User: The target is the chloroplastic GCN5-related N-acetyltransferase 10 (GNAT10) of Arabidopsis thaliana, possibly just one domain of it.

Target sequence: CASTESLTSLTQNNAAEIELKYLVSQHGWDVRRLNRDDEDEIRRVSLVQAEAFHIPLALFDDFFFMFFQAEVLSALLYKLKNSPPDRYACLVAEQTSETETLSSSSVVGVVDVTAQTESSVLRYFPGVEEYLYVSGLAVSKSQRRKKMASTLLKACDVLCYLWGFKLLALRAYEDDAAARNLYSNAGYSVVETDPLWTSTWIGRKRRVLMSKRFS

Starting minibinder, 86 residues: DPEARALAWEASRLSSEGEFWEALEKLDEAIKINPENAQAYLRYGSVLMSKGRHDEAVRAFERAVEVAPTDPLAKLALESAKELKE

Co-folded model of the target and the binder:
């Protein structure tokens, strides 16, 4: 590699862009951090996120989807601008290159990782002052979804280690067995379920808090 | 109002992460602080539309038009949501 630095030198320079490009490569998937200087990649990520969480409408779907994607893009830009690089990462998955030319539109999976100190989580972990929260796991339907999602979750483990955190946390809907099985197979355990009274405020489904601890 | 603005940005972050009910809670708090912010009602209604809650979305868009009667985005959102409901 024609990079300017050894690994030791990279810790003295902002090497996030030139250090290790991929955090995890397995099962035909490469996972890396979103390149915040690549506007096309940022837009592609916002599209992947919006497609994952938008419920298509019978009429006017294009209007409401565009509005939702604009909100998703705005939130992504805000997090990139206002978060220290060791307290937030948007992780992206792309198919492992073979010999084909790939564009920035090759991103097909994403997950967010954010350092947090919310009491709604920390109350269950005496002596822990902060944790990494995993959210926004979104994978394209046209790909090997389980392998891609597990690779994204493995990359969250790598960041947890690299950033010196000992706790990963996430939430899944109580009735989403596929998501709960995915997280359980990735080493997450159920900590607590939302109180019953929180599910009736606006028709909200209950969630389970899940965590993964590192020693 | 900086508190209401911070709540609105937190809601956008939560929506982008698929935490829609939490986003609605933050927007509800922002609306209570500043009930004249049409954008907050628009965002509230848009989250509800994306989750298939059309009747509730119409009510939110009606509030957006009420507080900003000349906003073409608010008018379009309300008209579109009413047509889907019917």
């Amino acid at each position: 590699c024609a990079s300017t630095e050894s690994l030791t030198s990279l810790t003295q320079n902002n090497a996030a862009e030139i250090e290790l490009k991929y955090l995890v490569s397995q099962h035909g998937w490469d996972v890396r951090r979103l390149n915040r200087d690549d506007e096309d990649e940022i837009r592609r990520v916002s599209l992947v996120q919006a497609e994952a969480f938008h419920i298509p409408l019978a009429l006017f779907d294009d209007f409401f989807f565009m509005f939702f994607q604009a909100e998703v893009l705005s939130a992504l830009l805000y997090k990139l601008k206002n978060s220290p690089p060791d307290r937030y990462a948007c992780l992206v998955a792309e198919q492992t290159s073979e010999t084909e030319t790939l564009s920035s539109s090759s991103v097909v999976g994403v997950v967010d990782v954010t350092a947090q100190t919310e009491s709604s989580v920390l109350r269950y972990f005496p002596g822990v002052e902060e944790y990494l929260y995993v959210s926004g796991l979104a994978v394209s339907k046209s790909q090997r979804r389980k392998k891609m999602a597990s690779t994204l979750l493995k990359a969250c483990d790598v960041l947890c280690y690299l950033w010196g955190f000992k706790l990963l946390a996430l939430r899944a809907y109580e009735d989403d067995a596929a998501a709960r099985n995915l997280y359980s197979n990735a080493g997450y355990s159920v900590v607590e379920t939302d109180p019953l009274w929180t599910s009736t405020w606006i028709g909200r489904k209950r969630r389970v808090l899940m965590s993964k601890r590192f020693s | 109002d900086p508190e209401a603005r911070a709540l609105a940005w937190e809601a956008s972050r939560l929506s982008s992460e698929g935490e829609f009910w939490e986003a609605l809670e933050k927007l509800d708090e922002a609306i209570k602080i500043n009930p004249e912010n049409a954008q907050a009602y628009l965002r509230y209604g848009s989250v509800l539309m994306s989750k298939g809650r059309h009747d509730e979305a119409v009510r939110a868009f009606e509030r957006a038009v009420e507080v900003a009667p000349t906003d073409p985005l608010a008018k379009l959102a309300l008209e579109s949501a009413k047509e889907l409901k019917e």

What is the site like?

Model: The target offers an aromatic patch of Phe60, Phe63, Phe64, Phe67 and Phe68, a helical stretch bearing Glu71 and Lys79, and a region containing Trp201, Arg204 and Arg207. All structures and binding effects here are computed, not measured in a laboratory.

User: The first trial is K51L. Binder Lys51 rests against target Ile55. What outcome for binding would you anticipate?

Model: Essentially no predicted change, so the start remains the working design. Leu51 makes no lasting target contact, which suggests the lysine's contact contributes little.

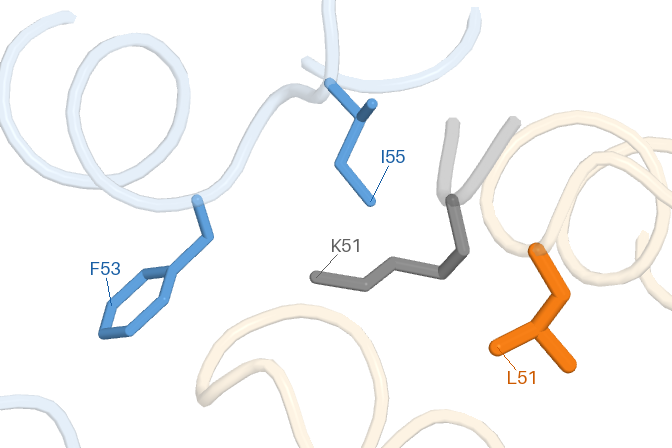
K51L near target Phe53 and Ile55, with the old side chain gray, the new one orange and target residues blue. These views use one predicted model apiece and draw its polar contacts as dashes; the description keeps to bonds found in a majority of the models.

User: Binder Ser80 touches target Phe60 and Phe64. Is binding preserved in the S80I variant?

Model: No, it's predicted to be reduced, and serine stays. Ile80 reaches target Phe63 as well, but the salt bridge from binder Glu25 to target Arg204 and a backbone hydrogen bond to target Gly136 disappear. Extra local packing may come at the expense of fit elsewhere.

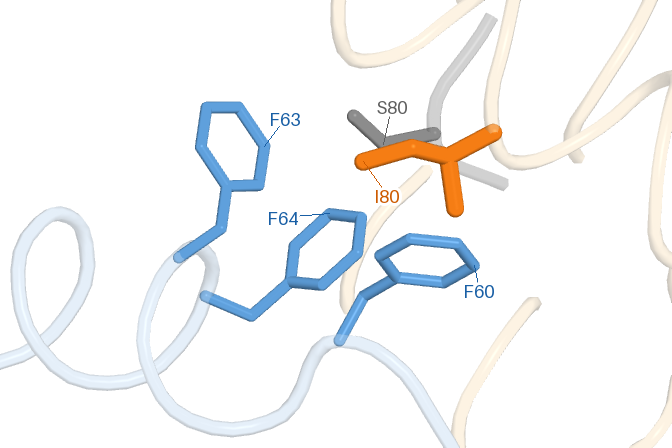
S80I with target Phe60, Phe63 and Phe64.

User: Binder Ser50 shares a backbone hydrogen bond with target Ile55. Would S50M be expected to raise or lower binding?

Model: Lower it, most likely, so it is dropped. The binder cannot be placed reliably, leaving no contacts to explain why.

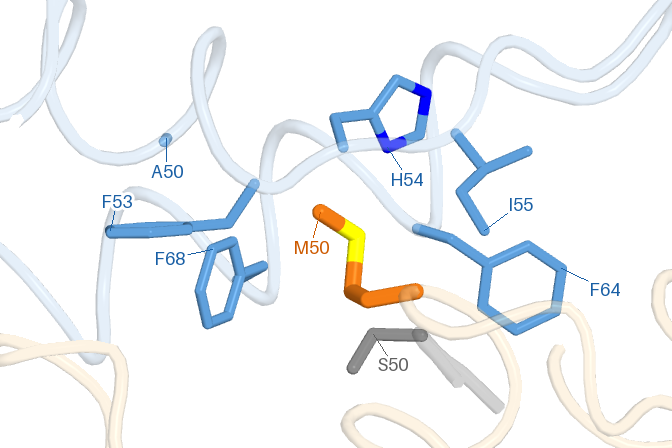
S50M with target residues including His54, Ile55 and Phe68.

User: Binder Ser12 only grazes target Glu71 and Ala75. If you tried S12L, what would you anticipate?

Model: An improvement in predicted binding, and S12L joins the working design. Leu12 lies against target Glu71, Ser74 and Ala75. Its longer, nonpolar side chain probably covers helix surface that serine hardly reaches; even polar residues offer carbon atoms for packing.

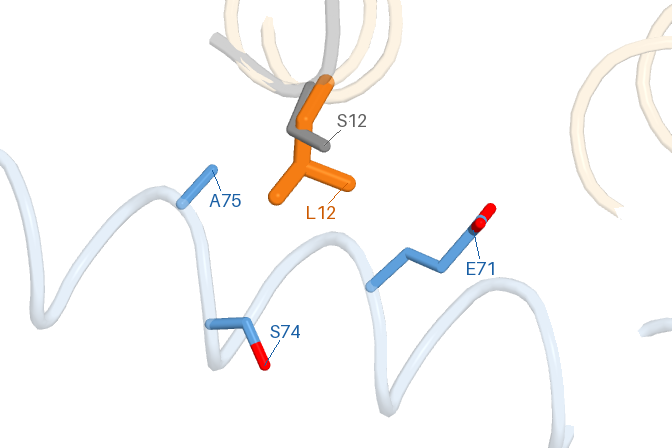
S12L with target Glu71, Ser74 and Ala75.

User: Binder Ser46 contacts target Phe67, while binder Ser50 now just brushes target Ile55. Is binding preserved with S46L+S50M?

Model: Preserved and greatly improved, the prediction says, and both mutations are kept. Leu46 meets target Phe67, Phe68 and Glu71, and Met50 meets target His54 and Phe68. Replacing small polar groups with hydrophobic ones plausibly buries the aromatic patch better. Since S50M alone hurt the starting design, methionine may need Leu46 or Leu12 in the binder, but neither new mutation can take sole credit.

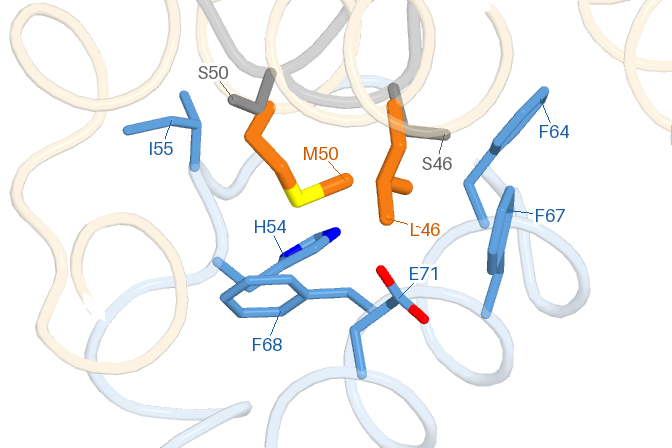
S46L+S50M with target residues including His54, Phe67, Phe68 and Glu71.

User: Binder Leu24 touches target Trp201, and binder Met50 touches target His54 and Phe68. Binder Ala81 and Leu84 share target Phe64, with Leu84 also reaching target Asp61. Would L24W+M50Y+A81Y+L84Y be expected to raise or lower binding?

Model: Lower it sharply, most likely, so the working design stands. No dependable bound arrangement emerges. The larger rings may crowd the interface, though no single mutation can be blamed.

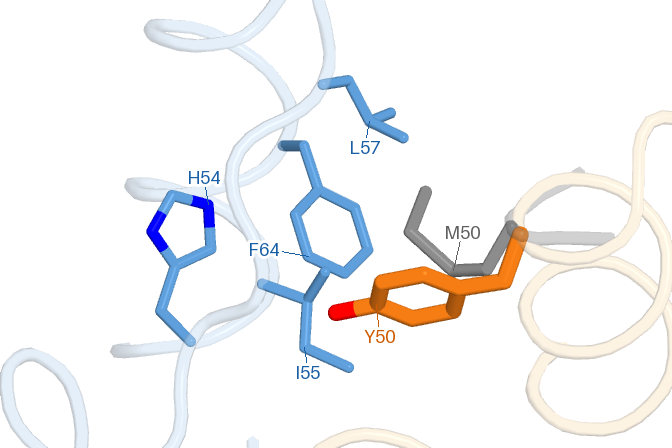
M50Y with target His54, Ile55, Leu57 and Phe64, the old binder laid onto the new pose.

User: Binder Ser15 and Leu42 skim target Phe68 and Phe67, respectively, and binder Ser80 contacts target Phe63 and Phe64. What would you anticipate from S15L+L42Y+S80I?

Model: A large predicted decline, and none is adopted. Leu15 only brushes target Phe53 and Phe68, Tyr42 hardly reaches target Phe67 and Glu71, and Ile80 adds target Phe60. Tyrosine may bring bulk without useful packing, but the contacts don't explain so large a loss.

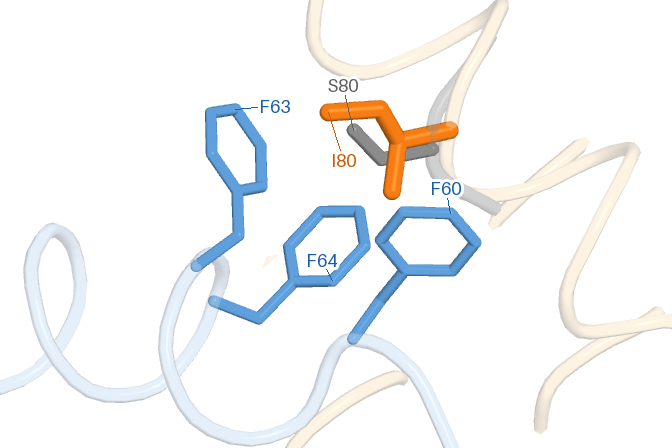
S80I with target Phe60, Phe63 and Phe64.

User: Binder Ser15 and Gly18 graze target Phe68 and Phe53, respectively. Binder Glu22 forms salt bridges with target Arg204 and Arg207, and binder Leu46 meets target Phe67, Phe68 and Glu71. Is binding preserved with S15F+G18W+E22V+L46Y?

Model: No, predicted binding falls steeply, and the set is discarded. The binder's placement is too uncertain to assign contacts. Valine cannot form salt bridges, tryptophan may strain a loop that had flexible glycine, and the other rings may not fit; any of these could contribute.

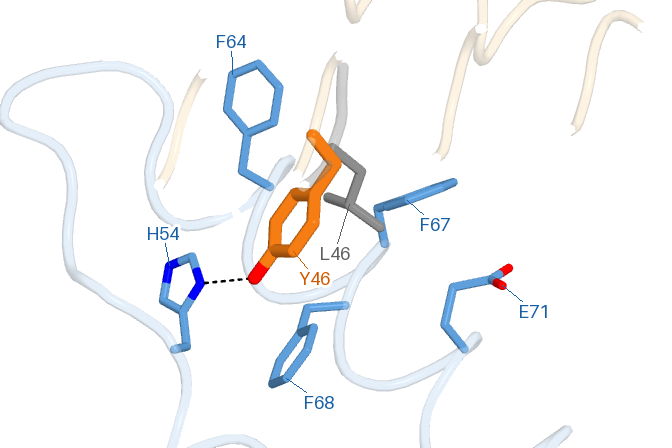
L46Y with target His54, Phe64, Phe67, Phe68 and Glu71.

User: Binder Ser15 and Lys51 lightly touch target Phe68 and Ile55, respectively. Binder Leu76 and Ser80 contact target Phe63, with Ser80 also on target Phe64. Would S15L+K51R+L76Y+S80I be expected to raise or lower binding?

Model: Raise it, most likely, and all four enter the working design. Leu15 settles against target Phe68 and Glu71, Arg51 against target Ile55, Tyr76 against target Phe63, and Ile80 across target Phe60, Phe63 and Phe64. Broader coverage of the aromatic patch may explain the gain. Yet S80I hurt alone, and S15L+S80I fared badly alongside L42Y, so their value seems to depend on the surrounding residues.

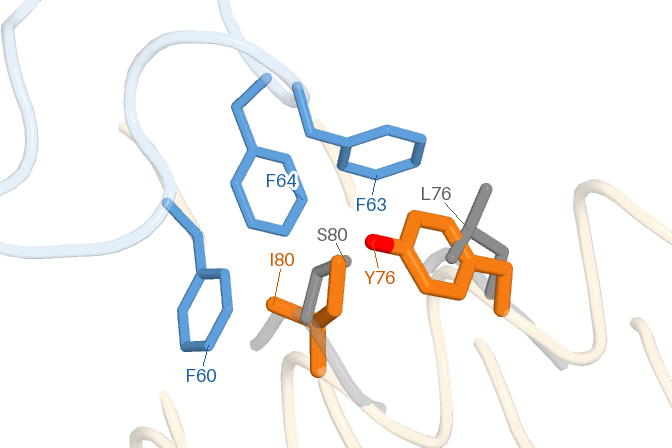
L76Y+S80I with target Phe60, Phe63 and Phe64.

User: Binder Glu25 forms a salt bridge with target Arg204. If you tried E25D, what would you anticipate?

Model: Essentially no change in modelled binding, so Glu25 stays. Asp25 retains the bridge and adds a hydrogen bond to target Trp201, while binder Glu22 loses its bridge to target Arg207. Either acid appears adequate here.

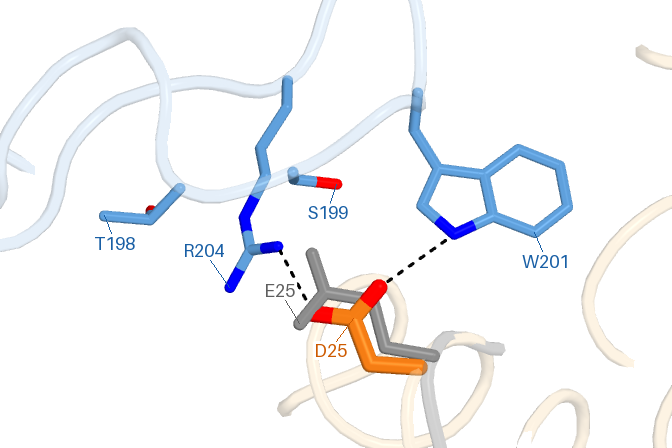
E25D with target Thr198, Ser199, Trp201 and Arg204.

User: Binder Glu25 pairs with target Arg204, and binder Leu46 sits against target Phe67 and Phe68. Is binding preserved with E25Y+L46K?

Model: No, it's predicted to be greatly reduced, and neither is kept. There is no trustworthy model of the complex. Removing an acid beside arginine and placing a charge in a hydrophobic patch could both be costly, but this trial cannot separate them.

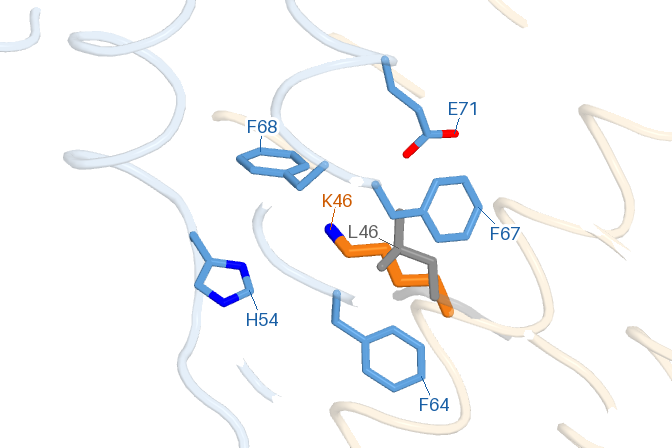
L46K with target His54, Phe64, Phe67, Phe68 and Glu71.

User: Binder Arg5 has no consistent target contact, binder Asp28 grazes target Trp201, and binder Arg51 rests on target Ile55. Would R5Q+D28E+R51K be expected to raise or lower binding?

Model: Neither; predicted binding is about the same, and the working design stands. Gln5 remains unengaged, Glu28 lies against target Trp201, and Lys51 only skims target Ile55. These contacts may be minor or offset one another.

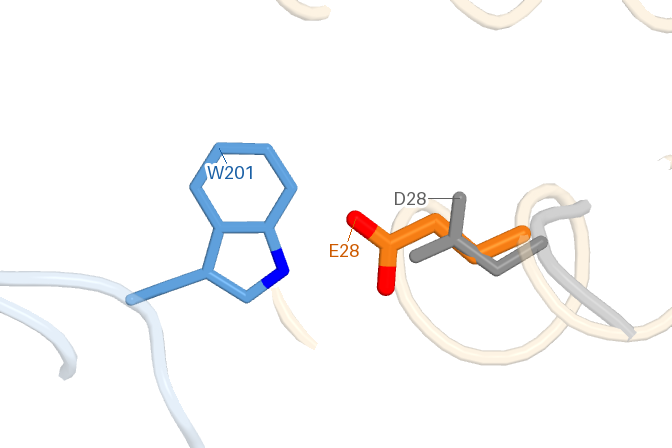
D28E with target Trp201.

User: Binder Lys26 lacks a stable target contact, while binder Arg51 touches target Ile55. What would you anticipate from K26R+R51K?

Model: Essentially no predicted change, so neither is carried forward. Arg26 finds no regular partner, and Lys51 again brushes target Ile55. Both swaps conserve charge, probably at undemanding positions.

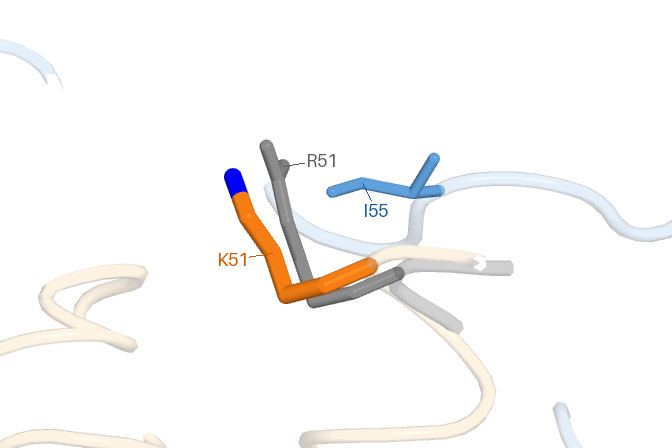
R51K with target Ile55.

User: With binder Arg5 unengaged and binder Asp28 just reaching target Trp201, is binding preserved in the R5Q+D28E variant?

Model: Yes, essentially preserved in the prediction, and the working design is unchanged. Gln5 has no lasting contact, and Glu28 only grazes target Trp201. This pair is neutral with or without R51K, suggesting that arginine at binder position 51 matters little.

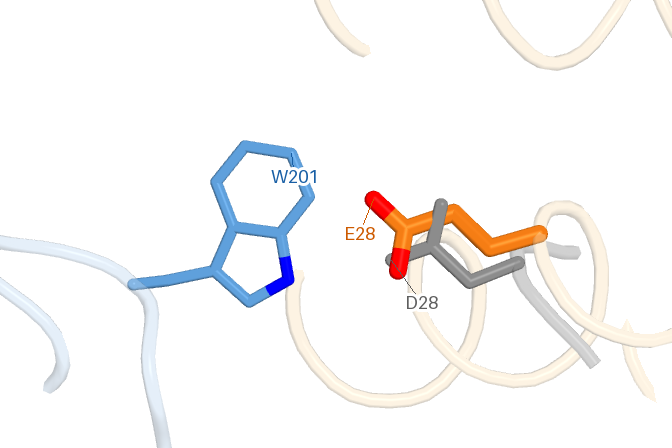
D28E with target Trp201.

User: Which design comes out best overall?

Model: The one carrying S12L+S15L+S46L+S50M+K51R+L76Y+S80I. It is predicted to bind far better than the start, with a confidently modelled interface.

Final sequence: DPEARALAWEALRLLSEGEFWEALEKLDEAIKINPENAQAYLRYGLVLMMRGRHDEAVRAFERAVEVAPTDPLAKYALEIAKELKE

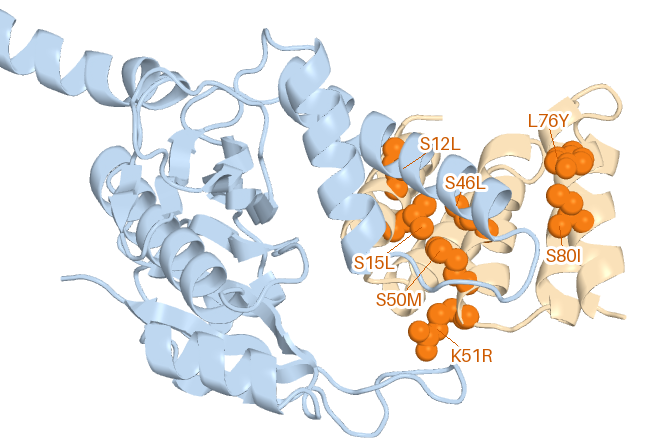
The whole final complex, with the target pale blue, the binder pale orange and side chains that differ from the start as orange spheres.

User: What does this target want from a binder?

Model: The predictions favor moderately sized hydrophobic side chains in place of several interface serines. Binder Leu12, against target Glu71, Ser74 and Ala75, is the only individually isolated gain. Binder Leu46 and Met50 together give the largest step, around target Phe67 and Phe68. Binder Leu15, Tyr76 and Ile80 extend that coverage as part of a favorable combination.

The best model also retains charge pairs: binder Glu17 with target Lys79, binder Arg43 with target Glu71, and binder Glu19, Glu22 and Glu25 with the target's Arg204 and Arg207 region. Aspartate serves about as well at binder position 25, and the swaps tried at 5, 26, 28 and 51 seem to matter little.

The predictions disfavor combinations that introduce several large rings, put tyrosine at binder position 42, or remove an interface acid while placing lysine or tyrosine at 46. They also favor judging mutations in context, since Met50 and Ile80 each hurt alone yet both belong to the best design.